Mutating a minibinder against the flavodoxin family protein BilS

Target sequence: MDYLVVYTSNTGNTQKVAMKIFETLPGKSKDIVSLEELHGEEADMYFVGFWNNRGTCKTEVIDFLSDLHGKRVALFGTCGLSGNKEYFKQVEKQVSVFLPDDNEYLGCFLCGGKMAPQILEKYRQMQAIHDTPQIRALISAYEDGMSHPNEQDFKDAEEFVKSVLRE

Starting binder sequence: DKEEEEKEVEELLKVAKEDLKVLEEKNIPFADEIEDAIYAVLKKISKSERALVLAIKRFGEVLEKKGYPFPDYD

Modelled complex:
């Protein structure tokens, strides 16, 4: 199989980006699967999707990356914090470190994503106890992410795939 | 190897937990500020980038259990 898109998703943000990547990939020798449903499918090129879990990814993504050998691997993901280029670079580094060196690393695509409503509720409770610039920034980041992933993010994901394939 | 990496992760986590006690005395309210301070300390003593990232990830679980807020979404 030429391409496999493997992802983890909780509220659906990463799944939407994964579907866009899958649709952009050429030909019929491709599949898309959640990491928990993956049962021995293999490909020459992988698109591995994660969501930003405190600057890195969940343990099951770490384990999956650590077991990849001799493959071509691209990463993609979503972040709830209003990402800037420097923060996204740090997230990429802290996930890609788990990919063994015998793979060809093709790069990473990150975009914003909508956080769960329970996160805002928690931030509001914190604000009620101690209203600080830090908690206001977290609430602002939550609000900025509500519109993501958006159409521009999906266009950027398409361009990422095309860029990776021109390699 | 995995055993050497796990040893380093546990050593880094021990340092993080000790430093957390000091940071808690300063009433720093947010997990991300605590993690940034601890990351700076651990980065100076870590031998492996993998172990550093794993230790910080496990330390985040400690902060969650203590009720510090984290953004958590997909």
């Amino acid at each position: 199989m030429d391409y496999l898109v493997v992802y983890t998703s909780n509220t659906g943000n990463t799944q939407k980006v994964a579907m866009k990547i899958f649709e952009t990939l050429p030909g019929k020798s491709k599949d898309i699967v959640s990491l928990e449903e993956l049962h021995g499918e293999e490909a020459d090129m992988y698109f591995v999707g994660f969501w930003n879990n405190r600057g890195t990814c969940k343990t099951e993504v770490i384990d999956f990356l650590s077991d990849l050998h001799g493959k071509r691997v691209a990463l993609f993901g979503t972040c709830g914090l209003s990402g800037n280029k420097e923060y996204f670079k740090q997230v990429e580094k802290q996930v890609s470190v788990f990919l063994p060196d015998d793979n060809e690393y093709l790069g990473c695509f990150l975009c914003g994503g909508k956080m769960a409503p329970q996160i805002l509720e928690k931030y509001r409770q914190m604000q009620a106890i101690h209203d600080t610039p830090q908690i206001r920034a977290l609430i602002s980041a939550y609000e900025d992410g509500m519109s993501h992933p958006n159409e521009q993010d999906f266009k950027d994901a398409e361009e990422f795939v095309k860029s990776v394939l021109r390699e | 190897d995995k055993e050497e990496e796990e040893k380093e992760v546990e050593e880094l986590l021990k340092v993080a937990k000790e430093d957390l006690k000091v940071l808690e005395e300063k009433n720093i309210p947010f997990a991300d500020e605590i993690e940034d301070a601890i990351y700076a300390v651990l980065k100076k003593i870590s031998k492996s980038e993998r172990a550093l990232v794993l230790a910080i990830k496990r330390f985040g679980e400690v902060l969650e259990k203590k009720g510090y807020p984290f953004p958590d979404y997909d």

The binder's third helix initially lies against target Arg54, Thr56, Val97 and Phe98, while its C-terminal tail reaches target Trp51, Met115 and the Ser9–Gly12 loop. All structures and outcomes here are computed, not measured. Each variant mutates the incumbent, the best binder so far.

1. Should I expect Glu8→Asp/Tyr73→Ala to boost binding? Binder Glu8 has no steady target contact, and Tyr73 rests against target Met115. Prediction: Yes, a large boost is likely, and this becomes the incumbent. Ala73 fits against target Cys79 and Gly113, and the tail's backbone gains hydrogen bonds to target Thr78 and Gly80. Removing the bulky ring probably lets the tail settle closer, though neither mutation is tested alone.

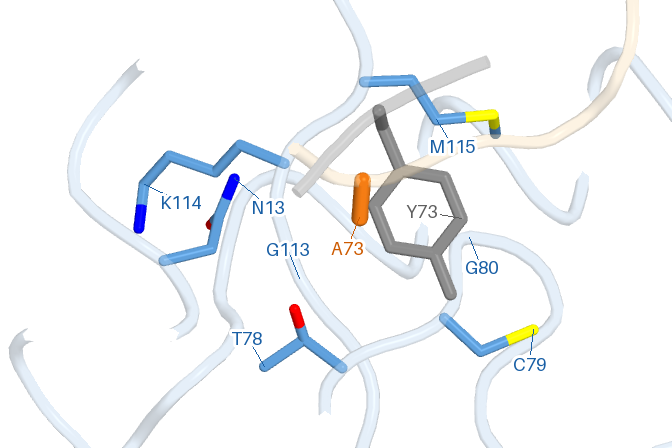
Tyr73→Ala, old side chain gray and new orange, with target residues including Thr78, Cys79 and Gly113 in blue. Only one of the repeated predictions is pictured each time, with dashes for its possible hydrogen bonds; the discussion ignores those that don't recur across predictions.

2. Following Glu49→Gln/Asp72→Tyr, how does binding compare with the incumbent's? Binder Glu49 grazes target Lys93 and Val97; Asp72 meets target Trp51 and Asn53 and hydrogen-bonds to target Arg54's backbone. Prediction: Binding should be far weaker. No reliable placement emerges, so contacts cannot explain why, but tyrosine may crowd the tail.

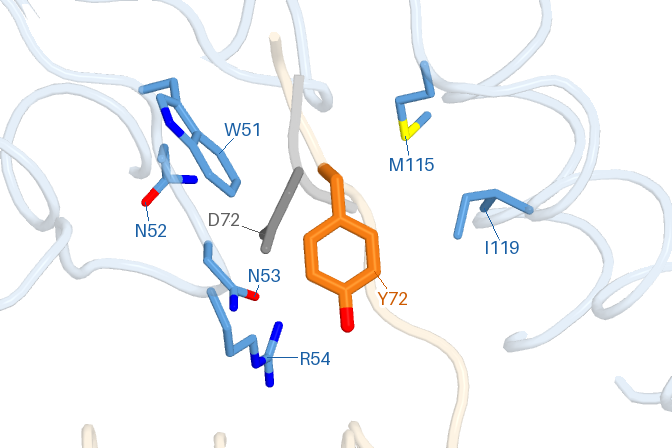
Asp72→Tyr beside target Trp51, Asn53 and Arg54.

3. Does Arg50→Ala/Gly60→Thr favour binding or disfavour it? On the third helix, Arg50 hydrogen-bonds to target Ser66 and touches target Phe98, while Gly60 skims target Arg54. Prediction: It strongly disfavours it in the model. Thr60 gains a hydrogen bond to target Arg54, but Ala50 keeps only the Phe98 contact. The lost bond or threonine's poor fit in helices could be responsible.

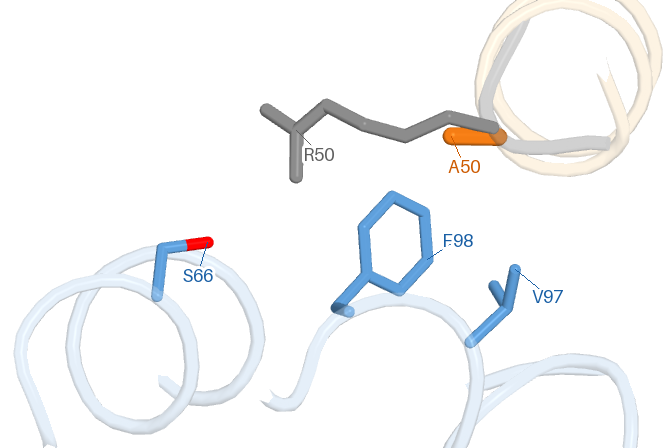
Arg50→Ala with target Ser66, Val97 and Phe98.

4. Should I expect Ile56→Val/Pro71→Glu/Asp74→Lys to boost binding? Binder Ile56 has no steady target partner, Pro71 meets target Gly80 and Leu81, and Asp74 hydrogen-bonds to target Asn10 and Thr11. Prediction: No, expect a steep decline. Glu71 touches target Ile119 instead, and Lys74 hydrogen-bonds only through its backbone. That target loop plausibly prefers a carboxylate to a positive charge.

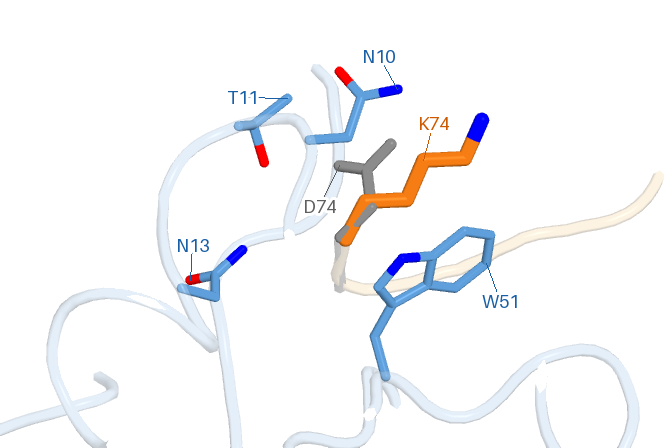
Asp74→Lys near target Asn10, Thr11 and Trp51.

5. How does binding compare after Glu49→Met/Arg50→Ala/Glu64→Lys? Binder Glu49 brushes target Val97, Arg50 bonds to target Serine 66, and Glu64 forms a salt bridge with target Arg54. Prediction: It is expected to be much worse. The complex is too uncertain to read, although lysine would turn attraction to target Arg54 into repulsion.

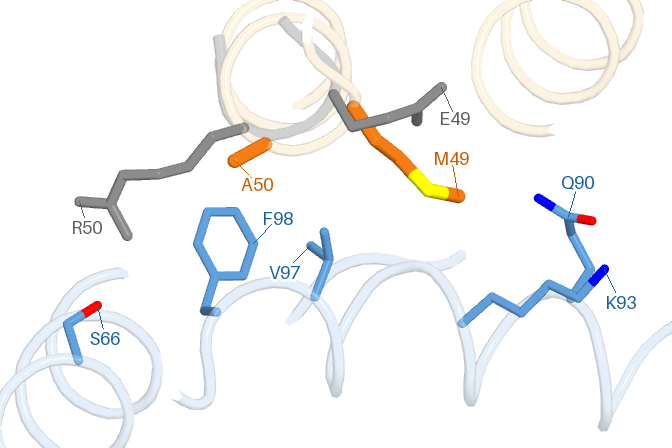
Glu49→Met/Arg50→Ala with target Ser66, Lys93, Val97 and Phe98.

6. Does Gly60→Glu/Asp74→Glu favour binding or disfavour it? Binder Gly60 lies near target Arg54, and Asp74 engages target Asn10, Thr11 and Trp51. Prediction: It heavily disfavours modelled binding, leaving no dependable arrangement to inspect. The terminal charge is preserved, so side-chain length may matter there, or position 60 may lack room.

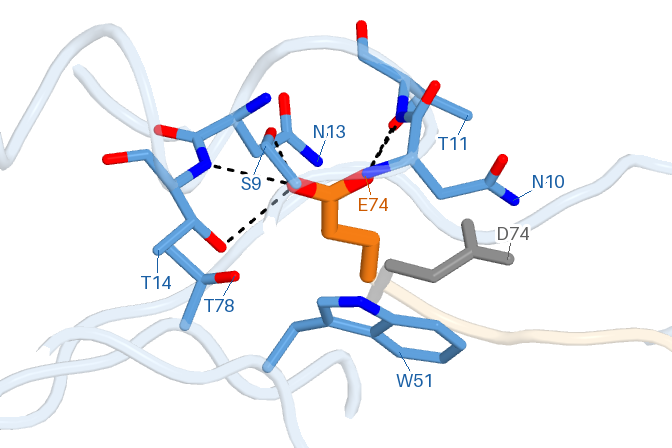
Asp74→Glu beside target Ser9, Asn10, Thr11 and Trp51.

7. Should I expect a boost from Phe30→Leu/Pro71→Arg/Ala73→Asp? Binder loop residue Phe30 grazes target Met126, Pro71 shares a backbone hydrogen bond with target Gly80, and Ala73's backbone bonds to target Thr78. Prediction: No, expect a large decline. Leu30 and Arg71 hold no steady contacts, and Asp73 only brushes the target. The tail's close fit seems to suffer from larger, charged residues.

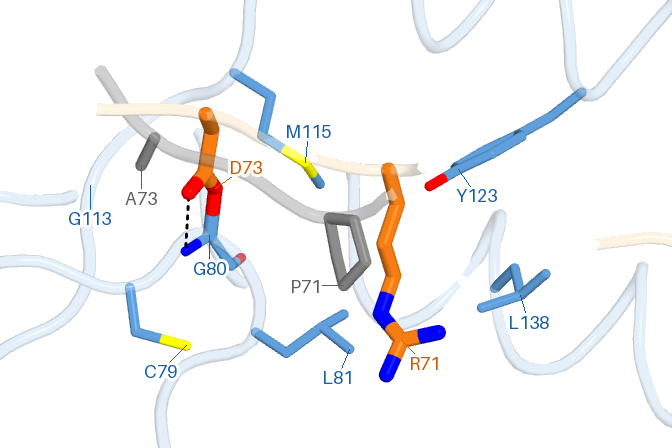
Pro71→Arg/Ala73→Asp with target Cys79, Gly80, Leu81 and Met115.

8. Following Lys43→Pro/Val53→Thr, how does the binder compare? Its second-helix Lys43 sits near the like-charged target Lys93, and Val53 nestles among target Thr56, Gln94, Val97 and Phe98. Prediction: It should bind worse than the incumbent. Thr53 retains only target Gln94 and Phe98. A hydroxyl in this partly hydrophobic patch, or proline in a helix, may outweigh any relief from repulsion.

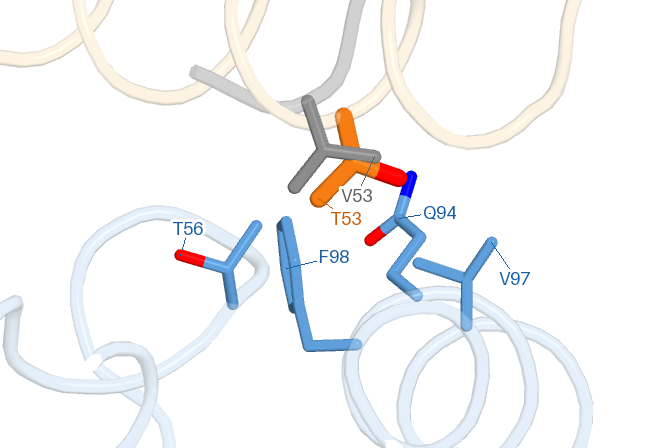
Val53→Thr among target Thr56, Gln94, Val97 and Phe98.

9. Does Glu33→Asp/Asp74→Thr favour binding or disfavour it? Binder Glu33, on the second helix, just reaches target Gln134, while Asp74 bonds to target Asn10 and Thr11. Prediction: It is computed to disfavour binding sharply. Without a trustworthy placement the cause stays open, but losing the terminal aspartate is again a suspect.

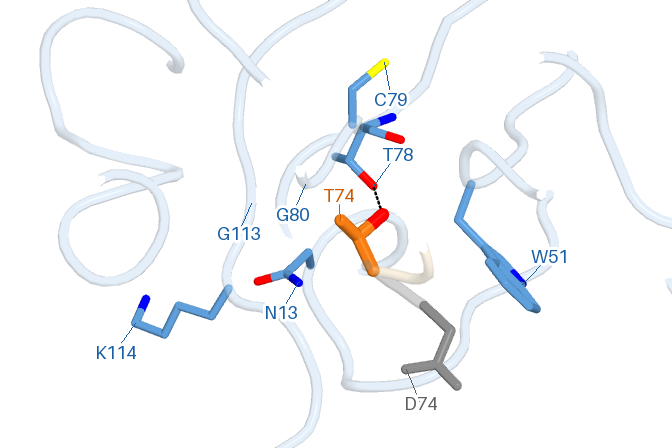
Asp74→Thr with target Asn13, Trp51 and Thr78.

10. Should I expect Ile56→Met/Asp72→Asn to boost binding? Binder Ile56 makes no lasting target contact, and Asp72 meets target Trp51, Asn53 and Arg54. Prediction: Yes, a boost is likely, and both mutations are carried forward. Met56 also lacks a steady partner, while Asn72 keeps target Trp51 and the bond to target Arg54's backbone. Binder Asp74 gains a backbone bond to target Ser9, suggesting a subtle repositioning that neither mutation's own contacts explain.

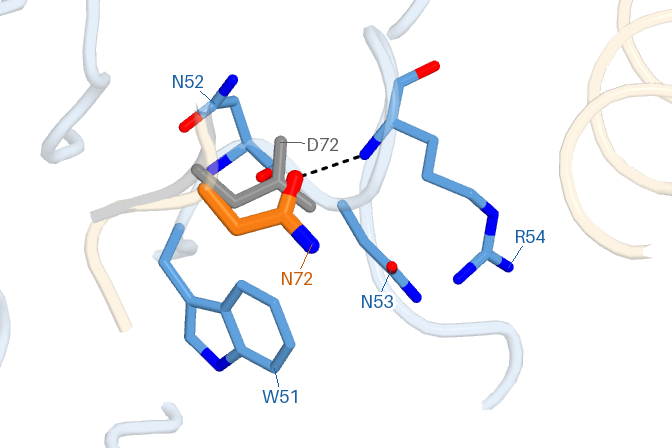
Asp72→Asn beside target Trp51, Asn53 and Arg54.

11. How does binding compare following Phe30→Met/Glu61→Tyr? Binder Phe30 now lies against target Met126, Gln134, Ile135 and Leu138, and Glu61 forms a salt bridge with target Arg54. Prediction: It should be far worse. Met30 keeps only target Met126 and Leu138, and Tyr61 touches the arginine without pairing charges. Either loss could matter.

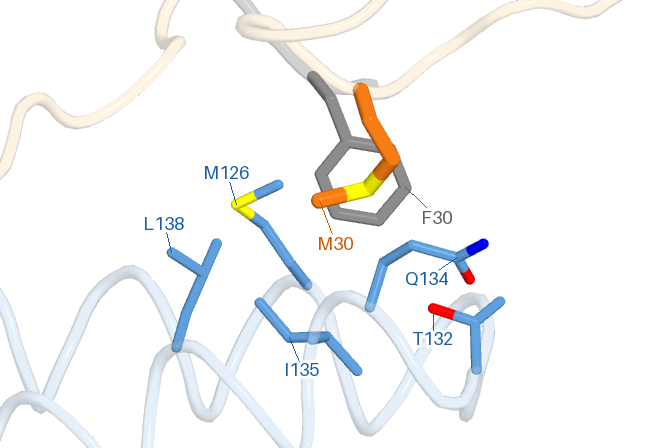
Phe30→Met with target Met126, Gln134, Ile135 and Leu138.

12. Does Glu49→Pro/Lys57→Ile favour binding or disfavour it? Binder Glu49 touches target Val97; Lys57, though near the positive target Arg54, meets target Ile62 and hydrogen-bonds to target Cys57's backbone. Prediction: It greatly disfavours modelled binding. Pro49 scarcely reaches target Val97, and Ile57 touches only target Thr56. Isoleucine cannot supply lysine's hydrogen bond, and proline may disturb the helix.

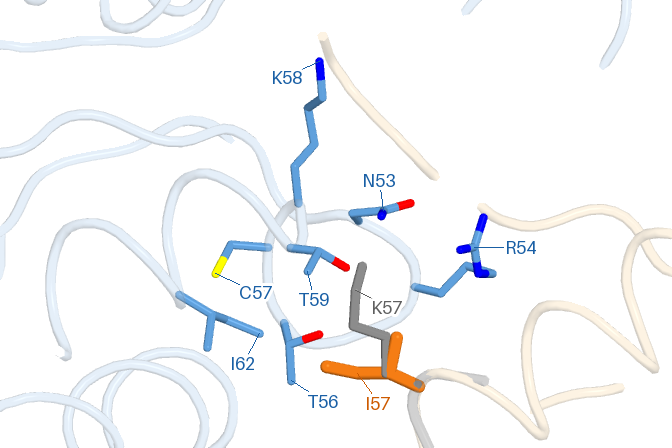
Lys57→Ile near target Thr56, Cys57 and Ile62.

13. Should I expect Phe30→Gln/Asn72→Asp to boost binding? Binder Phe30 covers the patch around target Ile135, and Asn72 engages target Trp51 and Arg54. Prediction: No, expect a large drop. Gln30 hydrogen-bonds to target Thr132 but loses target Ile135 and Leu138, while Asp72 drifts toward target Met115. Since earlier incumbents carry Asp72, the missing ring is the likelier cause.

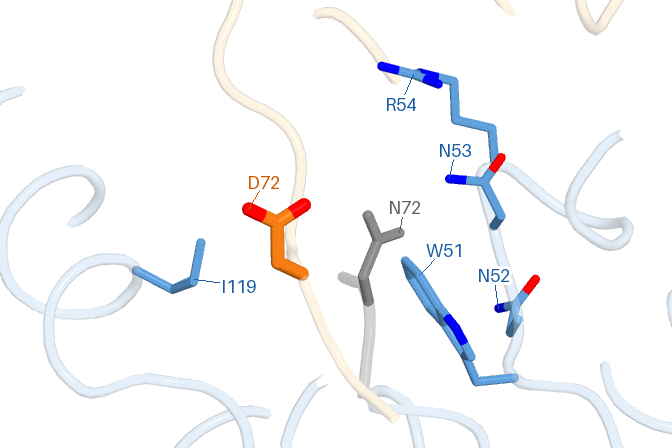
Asn72→Asp with target Trp51, Arg54 and Ile119.

14. Following Glu35→Lys/Ala73→Gly, how does the binder compare? Its second-helix Glu35 grazes target Arg54, and Ala73 sits against target Thr78, Cys79 and Gly113. Prediction: It should bind comparably, and the incumbent stays. Lys35 bonds to target Arg54's backbone; Gly73 gives up alanine's packing but keeps the bond to target Thr78 and adds one to target Asn52. Gains and losses may cancel.

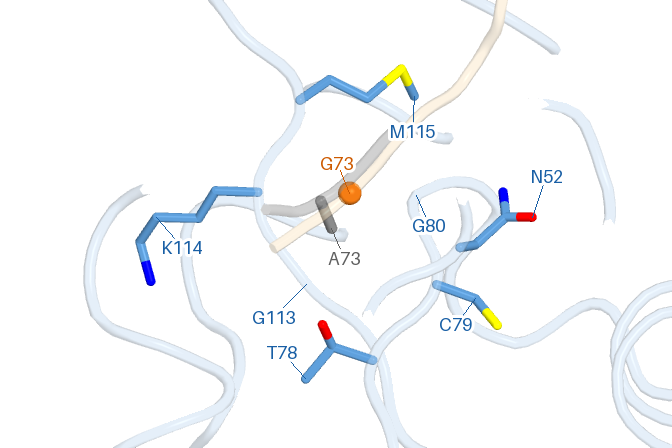
Ala73→Gly among target Asn52, Thr78, Cys79 and Gly113.

15. Does Asp19→Arg/Gly60→Ala/Asn72→Asp favour binding or disfavour it? Binder Asp19, on the first helix, has no steady target contact, Gly60 skims target Arg54, and Asn72 bonds to that arginine's backbone. Prediction: It favours modelled binding, giving a new incumbent. Arg19 stays unengaged, Ala60 rests on target Arg54, and Asp72 forms a salt bridge with it as binder Glu61 loses its own. The new pairing and alanine's liking for helices may both help.

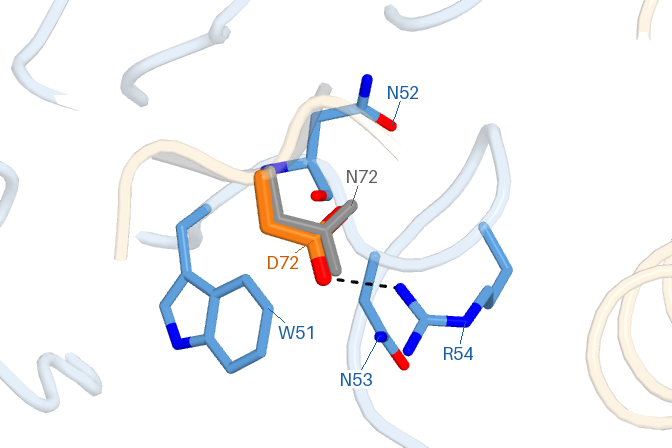
Asn72→Asp beside target Trp51, Asn53 and Arg54.

16. Should I expect Val15→Ile/Arg50→Gln/Lys57→Ile to boost binding? Binder Val15 has no steady target partner, Arg50 bonds to target Ser66, and Lys57 to target Asn53 and Cys57. Prediction: No, expect a steep decline. Gln50 bonds to target Val97's backbone instead, Ile57 keeps only target Thr56, and binder Asp72 loses its salt bridge. The long, basic side chains appear hard to replace.

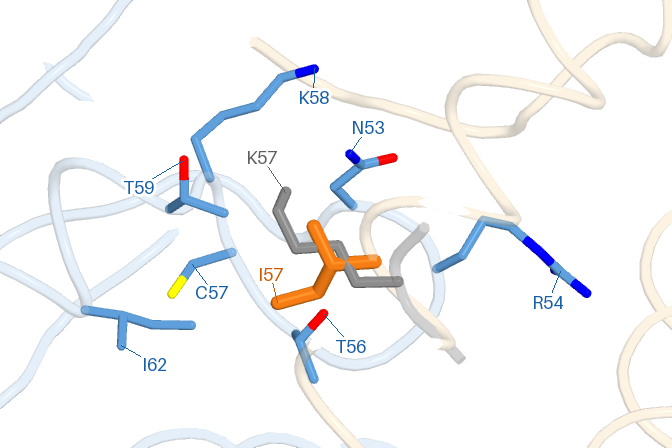
Lys57→Ile with target Asn53, Thr56 and Cys57.

The best design is variant 15, predicted to bind far better than the start, with a confidently modelled interface. It carries Glu8→Asp/Asp19→Arg/Ile56→Met/Gly60→Ala/Tyr73→Ala, position 72 having returned to aspartate.

Final binder sequence: DKEEEEKDVEELLKVAKERLKVLEEKNIPFADEIEDAIYAVLKKISKSERALVLAMKRFAEVLEKKGYPFPDAD

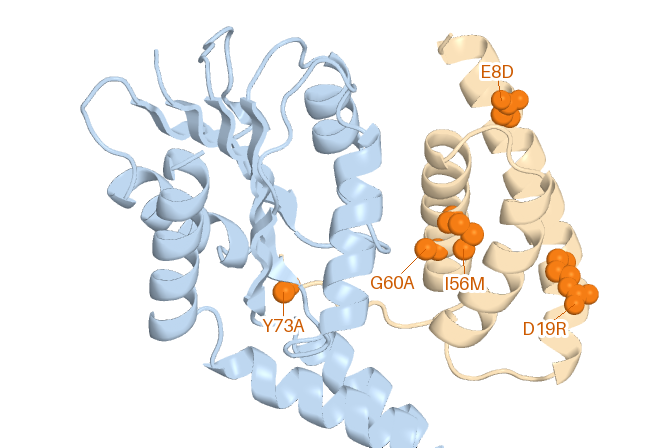
The final complex, target pale blue and binder pale orange, with side chains that differ from the start as orange spheres.

What does BilS want from a binder? Every variant combines mutations, so single-position preferences are inferences. The predictions favour a close-fitting tail: Pro71 against target Gly80 and Leu81, aspartate or asparagine at 72 beside target Trp51, alanine or glycine at 73, and Asp74 hydrogen-bonded to target Asn10 and Thr11.

On the third helix they favour long hydrogen-bond donors, Arg50 and Lys57, along with hydrophobic Val53 against target Val97 and Phe98. Small Ala60 and acidic Glu64 suit target Arg54, and the binder's aromatic Phe30 suits the patch around target Ile135. The predictions argue against bulk at 72 or 73, replacing Asp74 even with glutamate, shortening Arg50 or Lys57, removing the ring at 30, and introducing proline at 43 or 49.